Side-chain preferences of a nanobody against a Pseudidiomarina DUF3718 protein

The starting design was a 126-residue nanobody, modelled with all three CDR loops against the helices and an adjoining loop of its target, a DUF3718 domain-containing protein from Pseudidiomarina. All structures and effects on binding came from computational prediction, not measurement.

Target sequence: MLLLAAIGTLLPITPVSAQALSGTDELALVFCTYVRDNDSNRLRSKLRAERLRMRDIYSSVRCNDSSLIQFALRHKSYDIGRYIASSVEPEDIQASGDYEWARQHQLLDNPIGQVLRARLTQ

Starting design: QVQLVESGGGLVQAGGSLRLSCAASGNIGGLYIMGWYRQTPGSQRELVATIFAEDGGDAGNTNYVDSVKGRFTISGDNAKNTVYLQMSSLKPEDTAVYYCNLKQPSRGGFGVDDYWGQGTQVTVSS

The two are predicted to dock like this:
């Protein structure tokens, strides 16, 4: 009887972060919708429910070829965009090309652009 | 609710082409994913292609199962909530019922609502 209980408790718990986000359109749809709606509270709650941090998903989630920051800029979602821009690693911002993209689209004169400029001096 | 109407299925010889269409209507939000799945008897429904749709007409991200890359193209008309699957170089193994799908965020909670069409038969003869 103990062997049956031990078998049930010994199954490995698969990590959720990278595997759940790879190739999964549904999770991206949810995050992109929260960004479009400027709903930072639901974004943070969803991250907590999935046991993820913003930095865990930033490089893998694209909203119609936009990064989450670029998508926030397109939709003027300044509350959630500031949160995201403050929460991710500067290396991921640089790798996504977010500052240059925003400059080319004349989208730097806003609260997200202020955070992007500050992160570049790190 | 959301309703999906598929068209364009049929019988075609191997190497031929077909174009499937799916028109969505009803209570559709500003972001959604539309796509095509296919199923043969005795198997699970498998993803074929998806397209990310955004109100405002931007081109959406596409995704394909490896077995159709280079042969199938998904495209959309966001103004009509309609997607197309252009199938070329068809093979007998592409024979299946093709289902249109629409996914959008649930209004309550953190989930996604799924909607499915009735399916359209594609038969590729050798």
């Amino acid at each position: 009887m103990l062997l049956l209980a031990a078998i049930g408790t010994l199954l490995p718990i698969t990590p959720v972060s990278a595997q759940a986000l790879s190739g999964t359109d549904e999770l991206a749809l949810v995050f992109c919708t929260y960004v479009r709606d400027n709903d930072s509270n639901r974004l943070r709650s969803k991250l907590r429910a999935e046991r993820l941090r913003m930095r865990d998903i930033y490089s893998s989630v694209r909203c119609n070829d936009s990064s989450l920051i670029q998508f926030a800029l397109r939709h003027k979602s300044y509350d959630i965009g500031r949160y995201i821009a403050s929460s991710v690693e500067p290396e991921d911002i640089q790798a996504s090309g977010d500052y240059e993209w925003a400059r080319q689209h004349q989208l730097l004169d806003n609260p997200i652009g202020q955070v992007l400029r500050a992160r570049l001096t790190q | 609710q959301v309703q999906l109407v598929e068209s364009g299925g049929g019988l075609v010889q191997a190497g031929g082409s077909l174009r499937l269409s799916c028109a969505a209507s009803g209570n559709i939000g500003g972001l959604y994913i539309m796509g095509w799945y296919r199923q043969t008897p005795g198997s699970q429904r498998e993803l074929v292609a998806t397209i990310f749709a955004e109100d405002g007409g931007d081109a959406g991200n596409t995704n394909y199962v490896d077995s159709v890359k280079g042969r199938f193209t998904i495209s959309g008309d966001n103004a009509k909530n309609t997607v197309y699957l252009q199938m070329s170089s068809l093979k007998p193994e592409d024979t299946a019922v093709y289902y249109c799908n629409l996914k959008q965020p649930s209004r309550g909670g953190f989930g996604v609502d799924d909607y499915w069409g009735q399916g359209t038969q594609v038969t590729v003869s050798s």

With each chain numbered sequentially, binder Leu31, Ile33, Phe52, Pro105 and Val112 covered a helical patch around target Leu29, Cys32 and Thr33. Binder Glu54 formed a salt bridge with target Arg74, and binder Lys103 another with target Glu26. Each design was made from, and compared with, the best so far, called the incumbent.

The first design swapped glycine 109 to serine and phenylalanine 110 to aspartate in CDR3, which strengthened the predicted interaction. The phenyl ring had rested against target Tyr34, Ser45 and Lys46. In a shifted pose, the aspartate hydrogen-bonded to Tyr34 and paired with target Arg42, while position 109 lost its backbone bond to that arginine. Charge pairing may have helped, though neither swap was isolated. Both were kept.

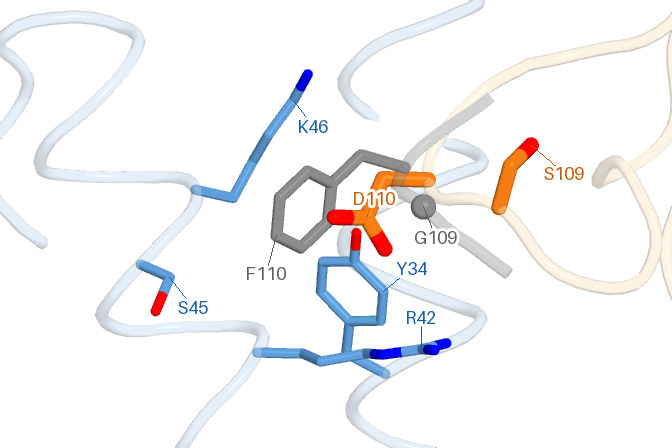
Glycine 109 to serine and phenylalanine 110 to aspartate, old side chains gray and new orange, with target Tyr34, Arg42, Ser45 and Lys46 blue. Dashes in these pictures mark polar contacts in a single prediction; the text counts only contacts that most of the models share.

With glycines 29 and 30 swapped to serine in CDR1, and aspartate 55 to lysine in CDR2, the binder was expected to bind better. Ser30 turned a glancing contact with target Arg36 into a hydrogen bond, whereas Ser29 only grazed Arg36 and Lys55 found no lasting partner. The bond was a plausible contributor, and all three swaps entered the incumbent.

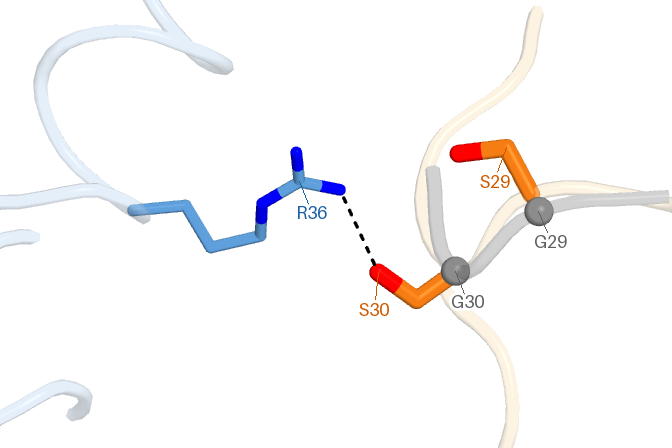
Glycines 29 and 30 to serine, beside target Arg36.

The glutamate 54 to aspartate variant, in CDR2, was predicted to bind more weakly. The shorter acid still touched target Asn64 and Phe71 but lost the hydrogen bonds to Asn64 and His75 and the salt bridge to Arg74. Charge without reach apparently did not suffice.

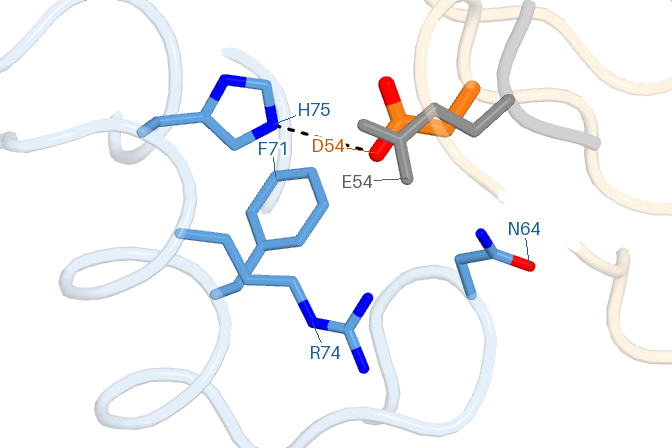
Glutamate 54 to aspartate, with target Asn64, Phe71, Arg74 and His75.

Swapping serine 29 to alanine and, in CDR3, lysine 103 to arginine weakened the modelled interaction. Ala29 lost a faint contact with target Arg36, while Arg103 kept the salt bridge to target Glu26 without the lysine's close packing. These small changes did not clearly explain the result.

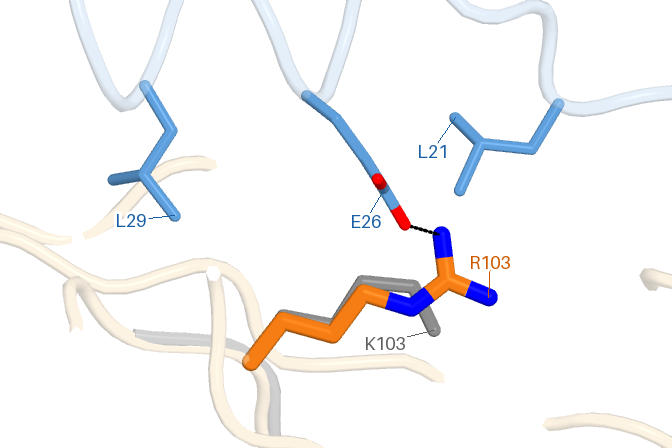
Lysine 103 to arginine near target Leu21, Glu26 and Leu29, with the old binder laid onto the new pose.

With glutamate 54 swapped to serine and lysine 103 to glutamine, predicted binding was far worse. Neutral side chains could not reproduce the salt bridges to target Arg74 and Glu26, a possible cause, but the complex was too uncertain for new contacts to be read.

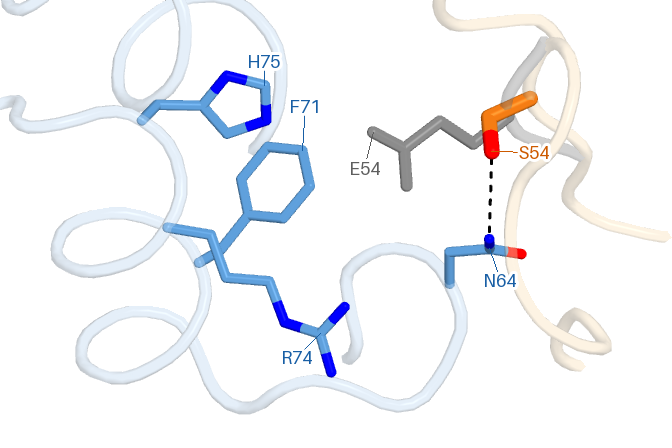
Glutamate 54 to serine, with target Asn64, Phe71, Arg74 and His75.

All told, the glycine 57 to tyrosine variant was computed to bind more strongly. This CDR2 glycine had only brushed target Asn64, whereas the tyrosine lay against target Arg74 and hydrogen-bonded to it, a common pairing for these side chains. The design became the incumbent.

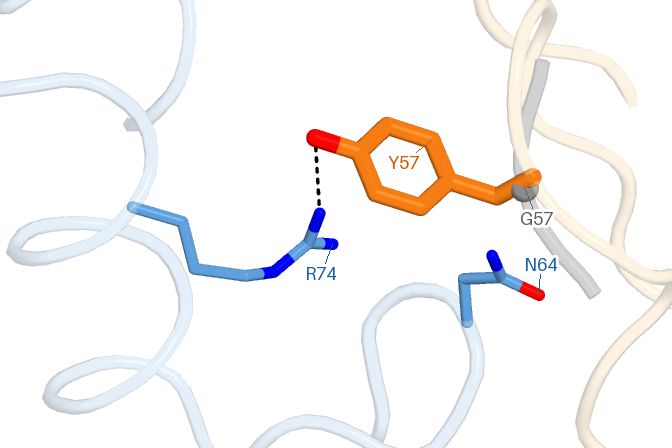
Glycine 57 to tyrosine, beside target Asn64 and Arg74.

Swapping glutamate 54 to tryptophan and valine 112 to arginine greatly weakened the predicted interaction, and no reliable pose emerged. A bulky ring replaced the acid paired with target Arg74, and a long cation replaced the compact CDR3 contact with target Glu26 and Leu29. Either could have been responsible.

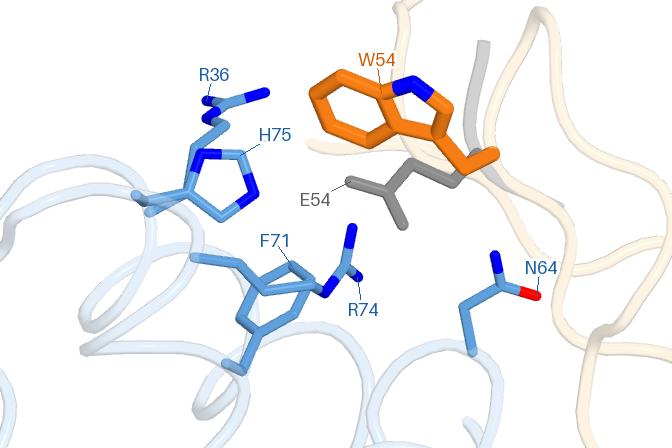
Glutamate 54 to tryptophan, laid onto the earlier pose, with target Asn64, Phe71, Arg74 and His75.

With leucine 31 swapped to histidine and tyrosine 57 to tryptophan, the binder was expected to bind far worse. In CDR1, His31 stayed against target Arg36 but exchanged Cys32 and Phe71 for a hydrogen bond to Thr33. Trp57 still touched target Arg74 without bonding to it. Lost nonpolar contact was a plausible but unisolated cause.

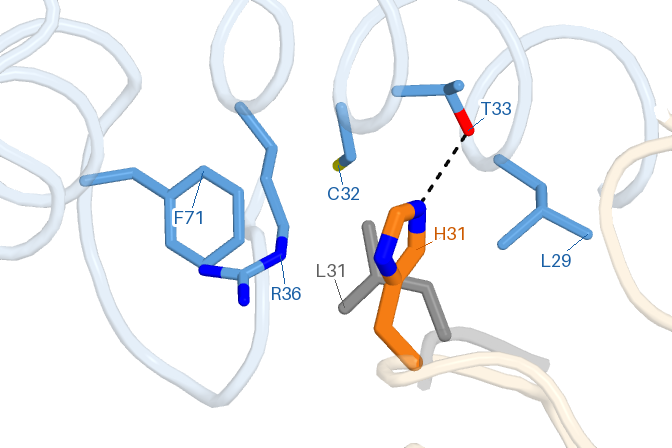
Leucine 31 to histidine, among target Cys32, Thr33, Arg36 and Phe71.

The variant combining isoleucine 33 to tyrosine in CDR1 with phenylalanine 52 to serine in CDR2 bound far more weakly in the prediction. Tyr33 kept target Leu29 but lost Asp25. Ser52 offered only a hydrogen bond to target Asn64, where the ring had spanned Leu29, Cys32, Cys63 and Asn64, probably a poor exchange.

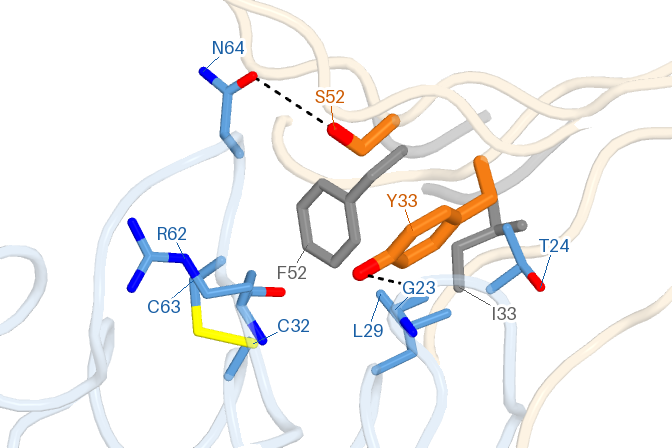
Isoleucine 33 to tyrosine and phenylalanine 52 to serine, near target Leu29, Cys32, Cys63 and Asn64.

Swapping tyrosine 57 to arginine left the predicted interaction about the same. The arginine lay against target Arg74 despite their like charges, suggesting that the tyrosine's hydrogen bond was dispensable. The incumbent kept Tyr57.

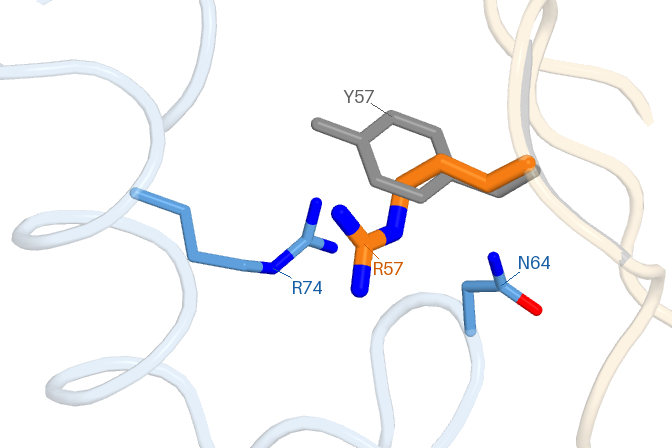
Tyrosine 57 to arginine, beside target Asn64 and Arg74.

With tyrosine 57 swapped to asparagine and alanine 59 to threonine, modelled binding was essentially unchanged, and the incumbent stood. Asn57 only skimmed target Asn64 and Arg74, and position 59 remained marginal to Asn64. The contacts did not explain why losing the ring cost so little.

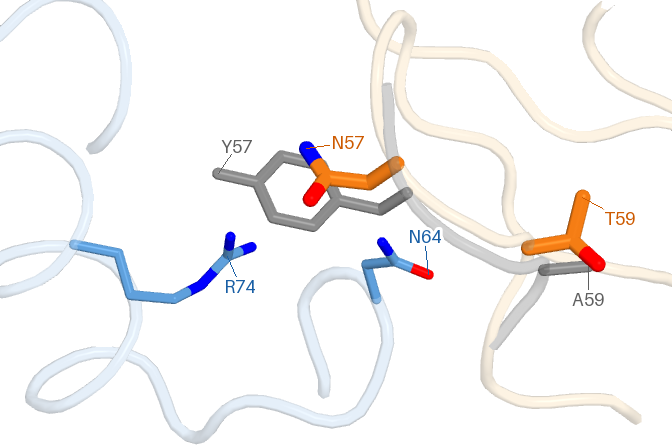
Tyrosine 57 to asparagine and alanine 59 to threonine, near target Asn64 and Arg74.

The phenylalanine 52 to arginine variant was predicted to bind far more weakly. The arginine left the patch around target Leu29 and Cys32 for a salt bridge with Asp25 and a bond to the Arg62 backbone. Binder Gly60 and Asn61 also lost backbone bonds to target Asn64 and Asp65. New polar contacts apparently could not replace the ring's fit.

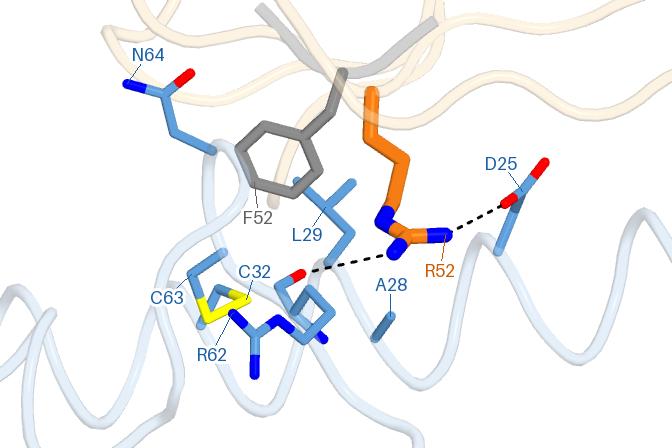
Phenylalanine 52 to arginine, with target Asp25, Leu29, Cys32, Arg62 and Asn64.

Swapping isoleucine 33 to proline and valine 112 to serine sharply weakened the computed interaction and left the pose uncertain. Both original side chains had touched target Leu29, so its hydrophobic cover may have been lost, and proline may also have distorted the backbone.

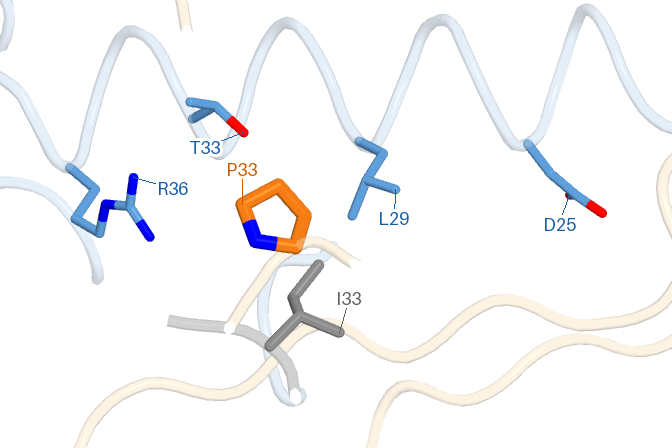
Isoleucine 33 to proline, with target Asp25, Leu29, Thr33 and Arg36.

With glutamate 54 swapped to aspartate and tyrosine 57 to serine, expected binding was far worse. Asp54 again lost the glutamate's polar bonds, and neither position now reached target Arg74. The fall exceeded that for aspartate alone, suggesting that the tyrosine had cushioned the earlier loss.

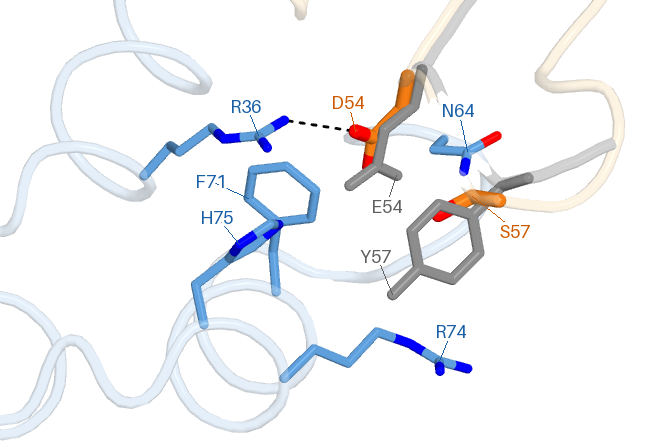
Glutamate 54 to aspartate and tyrosine 57 to serine, near target Asn64, Phe71, Arg74 and His75.

All told, the variant carrying aspartate 58 to glutamate, proline 105 to lysine and valine 112 to alanine was predicted to bind much like the incumbent, and was not kept. Position 58 retained its backbone bond to target Asn64. Lys105 and Ala112 both lost target Leu29, though the lysine gained Val30 and Tyr34. Binder Asp110 switched from target Arg42 to Lys46, so gains perhaps offset losses.

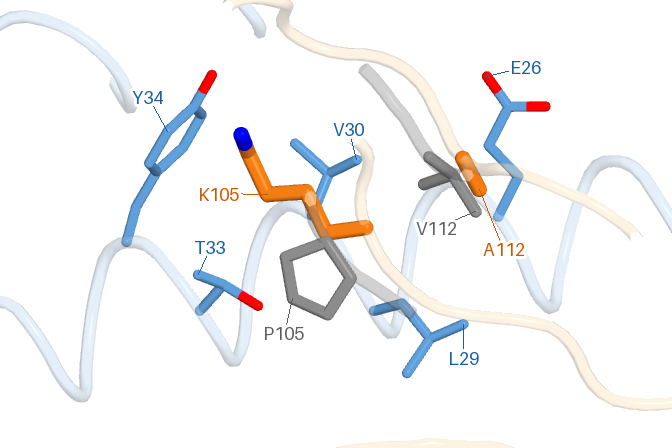
Proline 105 to lysine and valine 112 to alanine, with target Glu26, Leu29, Val30, Thr33 and Tyr34.

Swapping serine 109 to glycine and aspartate 110 to glutamate left the modelled interaction about the same, and the incumbent remained. Glu110 kept the salt bridge to target Arg42 but lost Tyr34. New backbone bonds from binder Gly109 to target Tyr34 and from binder Gly108 to Arg42 may have compensated.

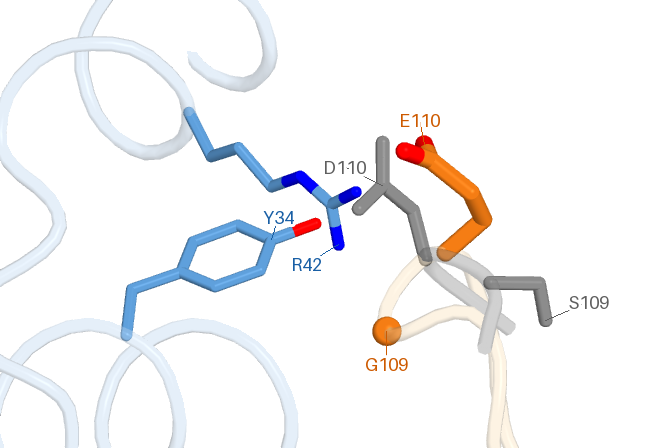
Serine 109 to glycine and aspartate 110 to glutamate, beside target Tyr34 and Arg42.

The best design overall carried Ser29, Ser30, Lys55, Tyr57, Ser109 and Asp110. Its interface was modelled with confidence, and its predicted binding was far better than that of the start.

Final design: QVQLVESGGGLVQAGGSLRLSCAASGNISSLYIMGWYRQTPGSQRELVATIFAEKGYDAGNTNYVDSVKGRFTISGDNAKNTVYLQMSSLKPEDTAVYYCNLKQPSRGSDGVDDYWGQGTQVTVSS

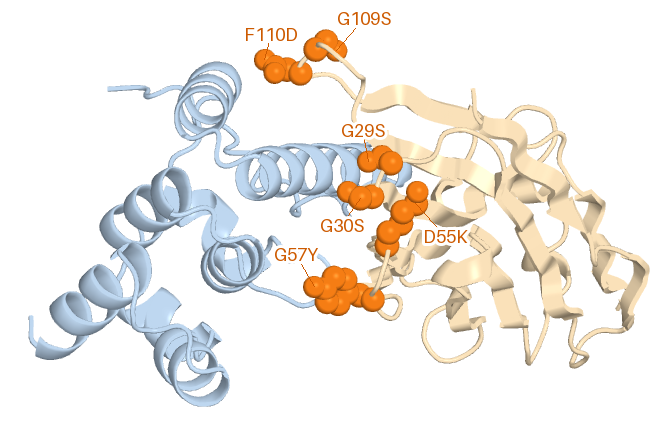
The final complex, with the target pale blue, the binder pale orange and side chains that differ from the start as orange spheres.

The predictions favored a nonpolar centre over target Leu29, Cys32 and Phe71, supplied by binder Phe52 and, on the weaker evidence of combined swaps, Leu31 and Ile33. Beside it they favored Glu54, an acid long enough to bond with target Asn64, Arg74 and His75. The preferred rim had Ser30 facing target Arg36, Lys103 beside target Glu26, and either acid at 110 near target Arg42, although none was tested alone. Binder position 57 did better with tyrosine than glycine but tolerated arginine, and positions 105 and 112 allowed some variation. The changes to avoid were shortening Glu54 and putting arginine in place of Phe52, along with combinations that removed the acid at 54 or made the centre more polar, even when they offered new hydrogen bonds.